The target is the ATP synthase epsilon chain from Actinomycetes.

Target sequence: MAEIAAQLVSVERPLWVGTATSVTAQTTEGEIGVLPGHEPLLGQLVENGVVTIRTNTGEKLVAAVQGGFLSVSSEKITILADSATWASEVNVADAESRKQSAETEHDKAVAESELRAVKRMEA

Starting nanobody, numbered sequentially along the chain: DVQLQASGGGSVQAGGSLRLSCVASQNVSSFLLLGWYRQVPGSQRERVALIFEDMILYAGSVEGRFTISRDNAKNSIYLQMNNLKPEDSAVYYCRALKDEPYWGQGTQVTVSS

In silico complex, binder last:
């Protein structure tokens, strides 16, 4: 099975380094799925996105991400996010409350991203 | 413990240049991420320039005018700011990430018309 090195890093903390068979991210140009051997690219991540990583052991990792960049080279896939939260760390009731009461579009986007990440993890 | 010491701010006329420096108490090659942020009073800090491994990223508003660099021998990073504009006026902070983020104290940049 083809695999490629991958990492998810936010400006606040590193989240994961490992080996993946695929990475899906949401860019300003649309959602993109990256497989080993994908041509090089640098894309800008949306403010209310979700990243999905399929590891070489078959594990599915899902994170809510806000902003940042997707970088693809022949050797690795990098997601550098302005902020990121694992779907497994999301408190759904809290995120639903924050979505409902958000005072800014950014705060609403963060909560929406988190709820979408939980749904993506369940799918 | 990580300490970051920023310097090089000052006042300059529009079109001018400044070079900011940030000295780290640890080897700068040991950080996952290094960079500069800036803050105008009443706003959140915004990303200006980052070094992440081989990748260098700039905010769109400064691309082509600012250059971030690293000098491992001096445990320092720099921000060369050219063609400065009044909207670049802010407190500039250097930042590093290892397992958690660290901030330097700010250095004021003021650009007058």
């Amino acid at each position: 099975m083809a695999e490629i090195a991958a990492q998810l890093v936010s400006v606040e903390r590193p989240l994961w380094v490992g080996t993946a068979t695929s990475v899906t991210a949401q860019t300003t140009e649309g959602e993109i799925g990256v497989l080993p051997g994908h041509e090089p690219l640098l894309g800008q991540l949306v403010e209310n996105g979700v990243v999905t990583i399929r590891t070489n052991t078959g594990e599915k990792l899902v994170a809510a991400v806000q902003g940042g960049f997707l970088s693809v080279s022949s050797e690795k896939i990098t997601i550098l996010a302005d902020s990121a939260t694992w779907a497994s760390e999301v408190n759904v009731a809290d995120a639903e409350s924050r979505k409902q009461s958000a005072e800014t579009e950014h705060d609403k986007a963060v909560a929406e991203s988190e709820l979408r990440a939980v749904k993506r993890m369940e799918a | 413990d990580v300490q970051l010491q920023a310097s090089g701010g000052g006042s300059v006329q529009a079109g001018g240049s400044l070079r900011l420096s940030c000295v780290a108490s640890q080897n700068v090659s040991s950080f996952l991420l290094l960079g500069w942020y800036r803050q105008v009073p009443g706003s959140q800090r915004e990303r200006v320039a980052l070094i992440f491994e081989d990748m260098i990223l700039y905010a769109g508003s400064v691309e082509g005018r600012f250059t971030i660099s690293r000098d491992n021998a001096k445990n320092s990073i720099y921000l060369q700011m050219n063609n400065l504009k009044p909207e670049d006026s802010a407190v500039y902070y250097c930042r590093a990430l290892k397992d958690e983020p660290y901030w330097g104290q700010g250095t004021q940049v003021t650009v007058s018309s």

All the structures and effects on binding described here come from computational prediction, and none from measurement in a lab.

What happens with the swaps L33→K + D99→P? The mutant comes out far behind the starting design in the prediction, with no reliable placement on the target. The binder's L33, in CDR1, rests against the target's hydrophobic V11 and L80, while D99 in CDR3 only grazes the target's R13 and P14. A lysine charge probably sits badly in that greasy spot, though proline could also distort CDR3.

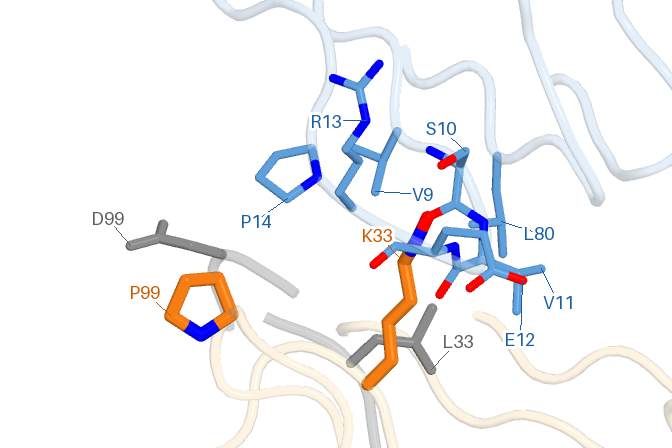
L33→K + D99→P near the target's V11, R13, P14 and L80, with old side chains in gray, new ones in orange and target residues in blue. Throughout, dashed lines are the polar contacts of just the one model drawn; the discussion ignores those that don't recur across predictions.

How does F52→Y + L57→F fare in CDR2? It comes out ahead in the prediction and becomes the best design so far. Tyrosine keeps the old ring's contacts with the target's Q7, V9 and T78, gives up L80 and adds a hydrogen bond to Q7. At binder position 57, leucine leaned only on the target's F69, whereas phenylalanine also reaches L42, S71 and L80. Nearby, the binder's L50 gains the target's L80, and M55 moves from S71 to K76 and T78. The hydrogen bond and the wider hydrophobic coverage could both contribute.

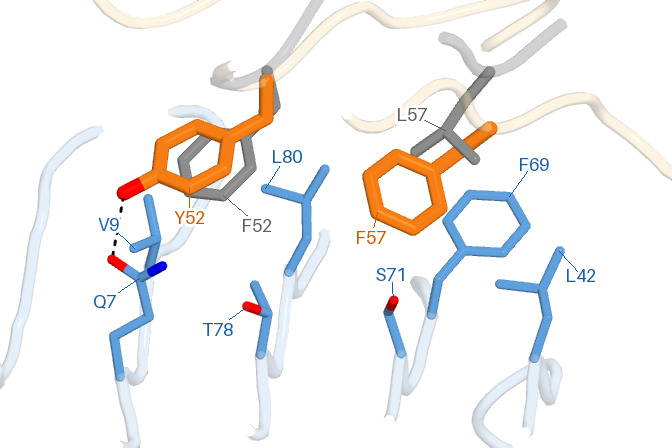
F52→Y + L57→F among the target's Q7, V9, L42, F69, S71, T78 and L80.

With Y52 and F57 carried forward, what does A59→W + P101→R do? The prediction puts it far behind and cannot settle on a binding arrangement. The binder's A59, in CDR2, has no consistent contact with the target, and P101 in CDR3 just brushes the target's E12. Arginine might seem a natural partner for that glutamate, but both replacements are much larger than the originals, and either could crowd the edge of the interface.

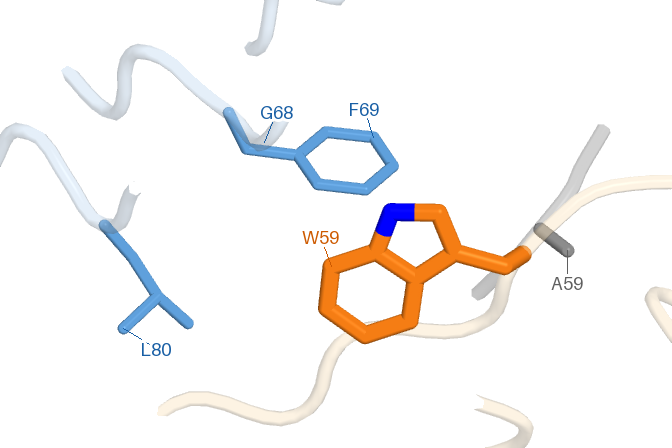
A59→W beside the target's G68, F69 and L80.

What about E53→D + P101→N? This mutant also lands far behind, without a dependable predicted complex. The binder's E53, in CDR2, forms a salt bridge with the target's K76. Aspartate keeps the charge but is one carbon shorter, so it may not reach. Asparagine meanwhile replaces the rigid proline near the target's E12 with a polar side chain, and the two effects cannot be separated.

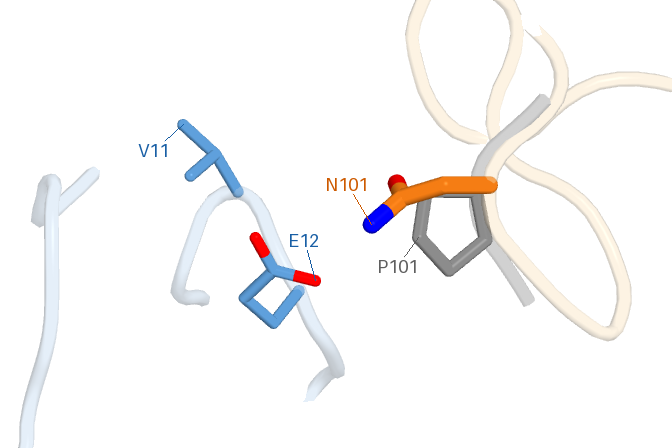
P101→N near the target's V11 and E12, overlaid on the earlier design's pose.

Where does Y52→D + Y58→R end up? Far behind the best design so far, and the model is unsure where the binder sits. The binder's Y52 lies across the target's Q7, V9 and T78 and hydrogen bonds to Q7, while Y58 only skims the target's F69. Aspartate removes the ring and puts a charge by a partly hydrophobic surface, the likelier problem, although arginine may add to it.

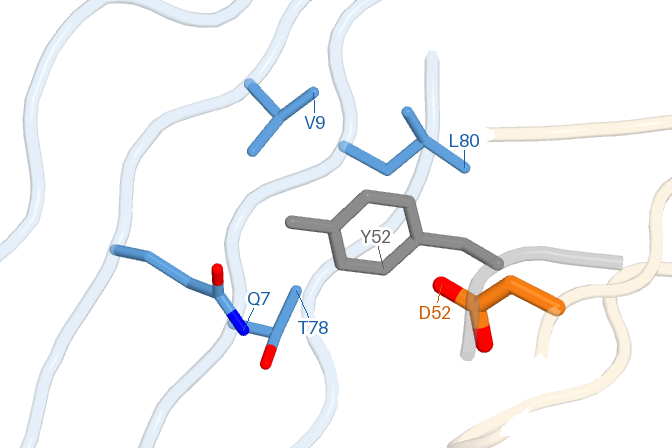
Y52→D by the target's Q7, V9, T78 and L80, overlaid on the earlier design's pose.

What does P101→F do by itself? It drops the design far behind in the prediction, leaving no trustworthy pose. Because the binder's proline makes only glancing contact with the target's E12, lost contact hardly explains this. The aromatic ring may be too large for the space, or it may change how CDR3 folds.

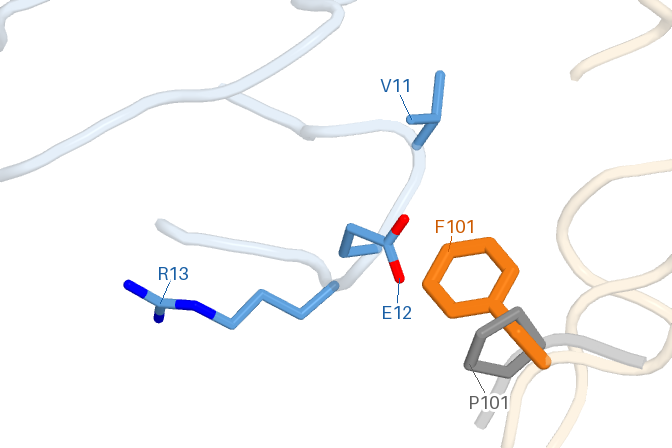
P101→F near the target's V11, E12 and R13, overlaid on the earlier design's pose.

And P101→G? Glycine comes out behind in the prediction, though by less than phenylalanine. It grazes the target's E12 just as proline does, and the binder's L97 even gains contact with the target's R13. The contacts do not account for the decline. One possibility is that a flexible residue with no side chain gives the end of CDR3 too little support.

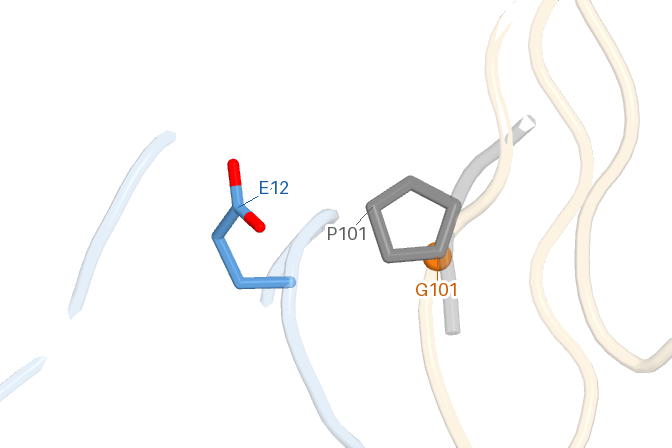
P101→G next to the target's E12.

What is the effect of Y52→N + F57→L? The mutant finishes far behind in the prediction. Asparagine makes only faint contact with the target's Q7 and T78, losing the hydrogen bond and V9. Leucine holds the target's F69 and L80 but no longer reaches L42 or S71. The binder's R47, L50 and M55 also lose their contacts with the target's F69, L80 and K76, respectively, though M55 finds others. Removing both rings seems to leave the target's strands poorly covered.

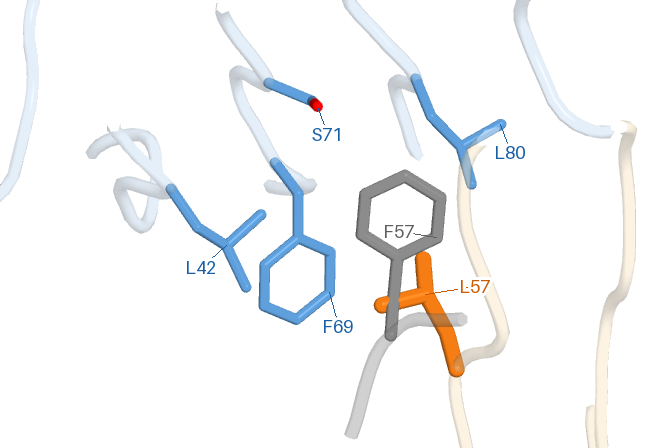
F57→L facing the target's L42, F69, S71 and L80.

How about L32→F + P101→E? The prediction places it far behind and offers no convincing complex. The binder's L32, in CDR1, rests on the target's P14, where a phenylalanine may not fit. Glutamate at 101 brings a negative charge close to the target's E12, which could repel it. Either swap might be responsible.

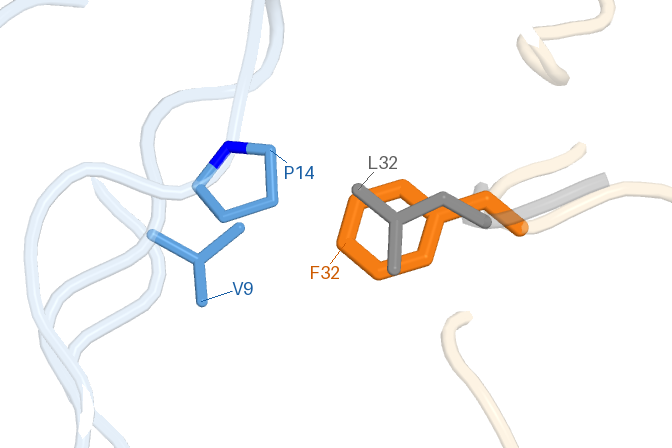
L32→F beside the target's V9 and P14.

What comes of Y52→N + P101→L? It too comes out far behind in the prediction. The binder's N52 only brushes the target's T78 and L80, with no hydrogen bond to Q7, and L101 makes light contact with the target's V11 and E12. The binder's R47, L50 and M55 lose the same contacts as in the previous asparagine mutant, this time with F57 intact. That repetition suggests Y52 helps seat its neighbors, though leucine may carry a cost too.

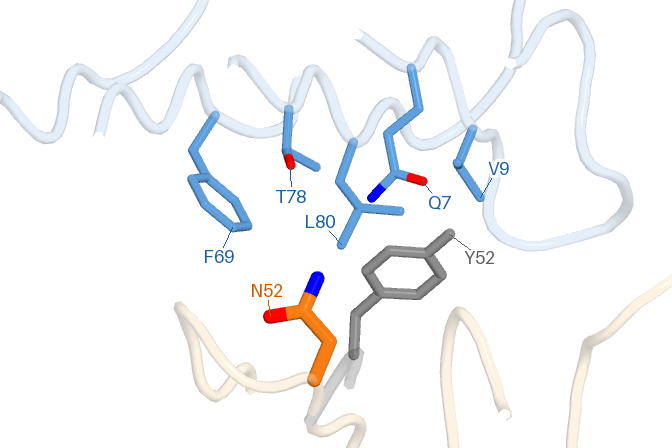
Y52→N among the target's Q7, V9, F69, T78 and L80.

How does L33→V + I56→T compare? It comes out far ahead in the prediction and takes over as the best design so far. The binder's L33 pressed against the target's V11 and L80, whereas the shorter valine lightly touches V9, S10, V11 and L80. The binder's L50 now reaches the target's V11, and L97 reaches R13. Position 56, in CDR2, has no consistent target contact before or after. Valine may let the surfaces nestle closer, but an indirect benefit from threonine is also possible.

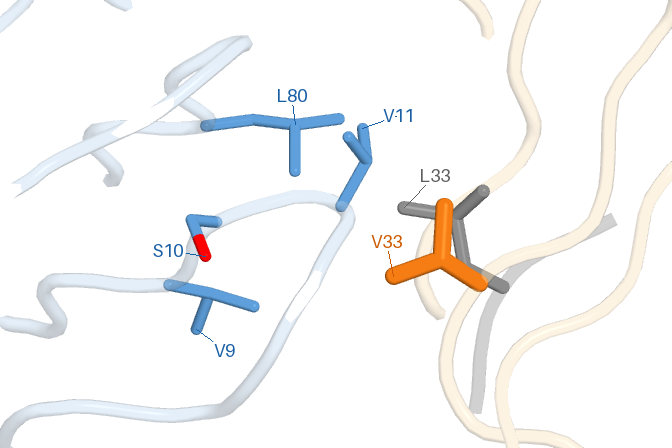
L33→V facing the target's V9, S10, V11 and L80.

With V33 and T56 now included, what does F57→I do? The design falls far behind, and its predicted placement becomes unreliable. The binder's F57 spans the target's L42, F69, S71 and L80. Isoleucine is also hydrophobic, but it is smaller and branches next to the backbone, so it probably cannot cover the patch as a flat ring does. As a lone swap, it shows how much this position matters to the prediction.

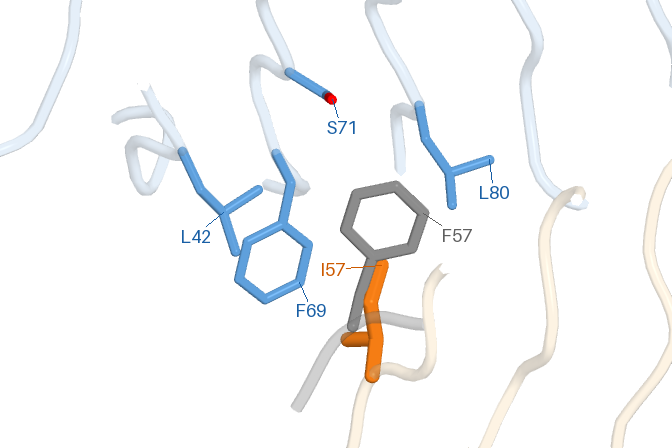
F57→I by the target's L42, F69, S71 and L80.

What happens with F57→V + L97→Y? This mutant trails far behind, again without a credible predicted complex. Valine offers even less surface than isoleucine to the patch around the target's F69, which may be explanation enough. The binder's L97, in CDR3, lies along the target's E12 and R13. Whether tyrosine could work there remains open.

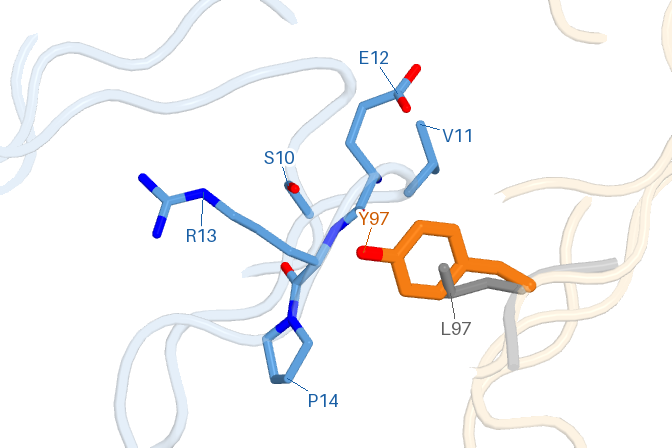
L97→Y near the target's S10 through P14, overlaid on the earlier design's pose.

Where does A59→P + P101→L land? It comes out behind in the prediction. The binder's new P59 gains a faint contact with the target's F69, while L101 grazes the target's V11 and no longer E12. The binder's R95, in CDR3, loses its hydrogen bond to the backbone of the target's V11. That loss could explain the result, although either swap might have caused it.

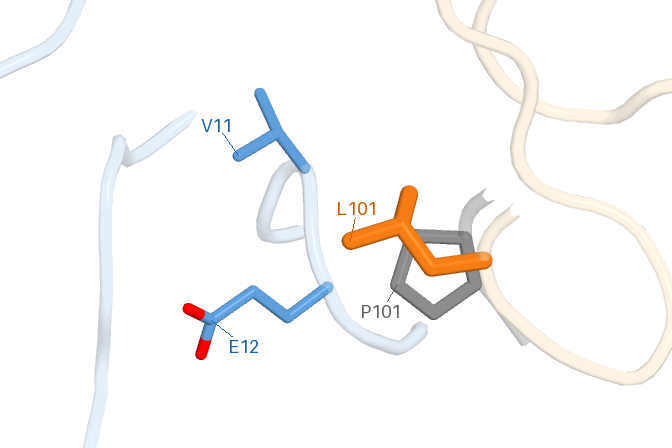
P101→L near the target's V11 and E12.

What does A59→Y do alone? The prediction leaves it far behind, with no well-defined way of docking. The binder's alanine has no steady contact to lose, so the trouble presumably lies in what tyrosine adds. Together with the earlier tryptophan mutant, this suggests there is little room for a large ring near the target's G68 and F69.

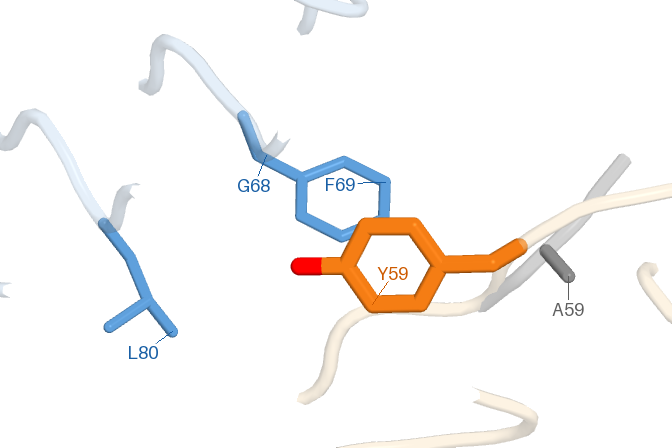
A59→Y beside the target's G68, F69 and L80, overlaid on the earlier design's pose.

How does L50→E fare? It comes out far behind in the prediction. The binder's L50, in CDR2, nestles against the target's V11 and L80, but glutamate only skims L80. The binder's Y37 picks up the target's V11, while Y52 trades V9 for L80 and M55 loses K76 and T78. A charge beside these hydrophobic residues is probably costly to bury, and the surrounding interface appears to shift in response.

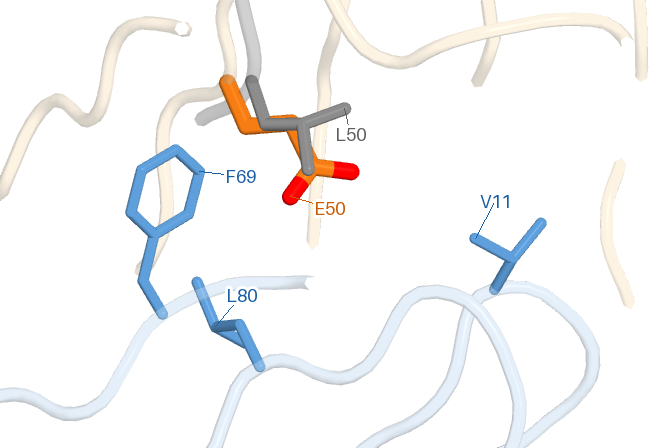
L50→E among the target's V11, F69 and L80.

What about V33→L + Y52→F, which returns both positions to their starting residues? The mutant ends up far behind in the prediction. Leucine again presses on the target's V11 and L80, and the binder's L50 loses V11. Phenylalanine keeps the ring contacts with the target's Q7, V9 and T78 but cannot make the hydrogen bond, and the binder's M55 loses K76. Since F57 and T56 remain, V33, Y52 or both must matter, though their shares are unknown.

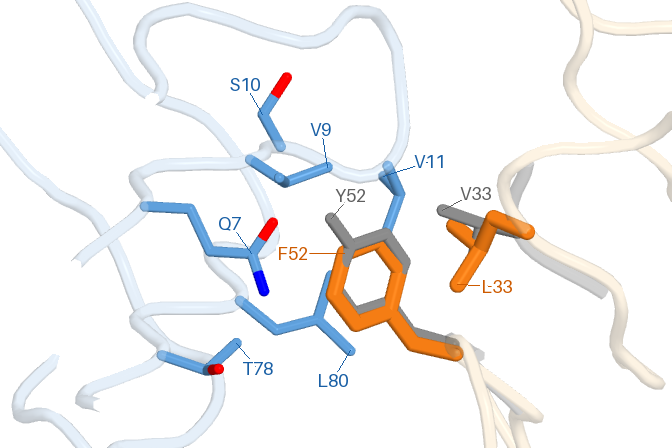
V33→L + Y52→F by the target's Q7, V9, S10, V11, T78 and L80.

And what does P101→V do? It comes out ahead in the prediction and becomes the best design so far. The binder's valine brushes the target's V11 and E12 just as proline did, so the contacts do not explain the gain. A compact, branched side chain may support the end of CDR3 better than glycine, without the bulk of leucine or phenylalanine.

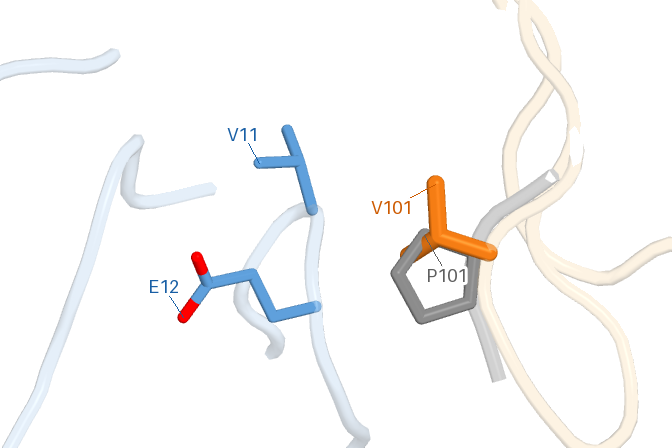
P101→V next to the target's V11 and E12.

That mutant is the best design overall, carrying L33→V + F52→Y + I56→T + L57→F + P101→V. It comes out far ahead of the start in the prediction, with a confidently modelled interface.

Final sequence: DVQLQASGGGSVQAGGSLRLSCVASQNVSSFLVLGWYRQVPGSQRERVALIYEDMTFYAGSVEGRFTISRDNAKNSIYLQMNNLKPEDSAVYYCRALKDEVYWGQGTQVTVSS

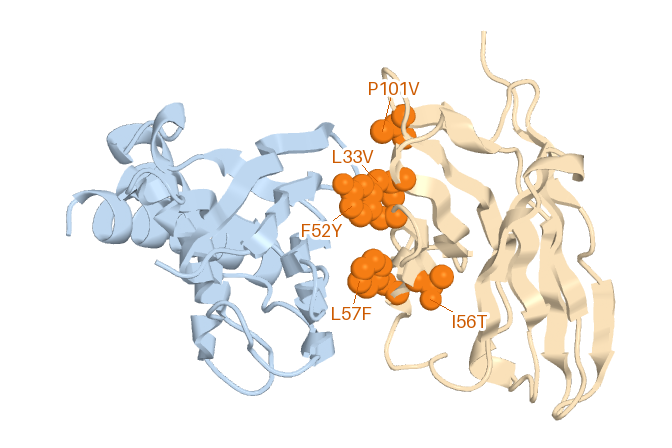
The final complex, with the target in pale blue, the binder in pale orange and side chains that differ from the start as orange spheres.

So what does this target want from a binder? The predictions favor hydrophobic coverage of its strands, mostly from CDR2. That means a phenylalanine at binder position 57 across the target's L42, F69, S71 and L80, and a leucine at 50 against V11 and L80. The best designs also have a tyrosine at 52, lying over V9 and T78 and hydrogen bonding to Q7, and a small valine at 33, though neither was tested alone.

Polar contacts surround this core in the final model. The binder's E53 pairs with the target's K76 and Q7, R47 forms a salt bridge with D82, and R95 hydrogen bonds to the backbone of V11. The binder's L32, M55 and L97 add contacts with the target's P14, T78 and R13, respectively.

At the edges, the predictions favor compact residues, with alanine at 59 and valine at 101. They argue against large rings at those two positions, glycine at 101, a charge at 50 and probably at 33, and giving up the aromatic ring at 57 or, most likely, at 52.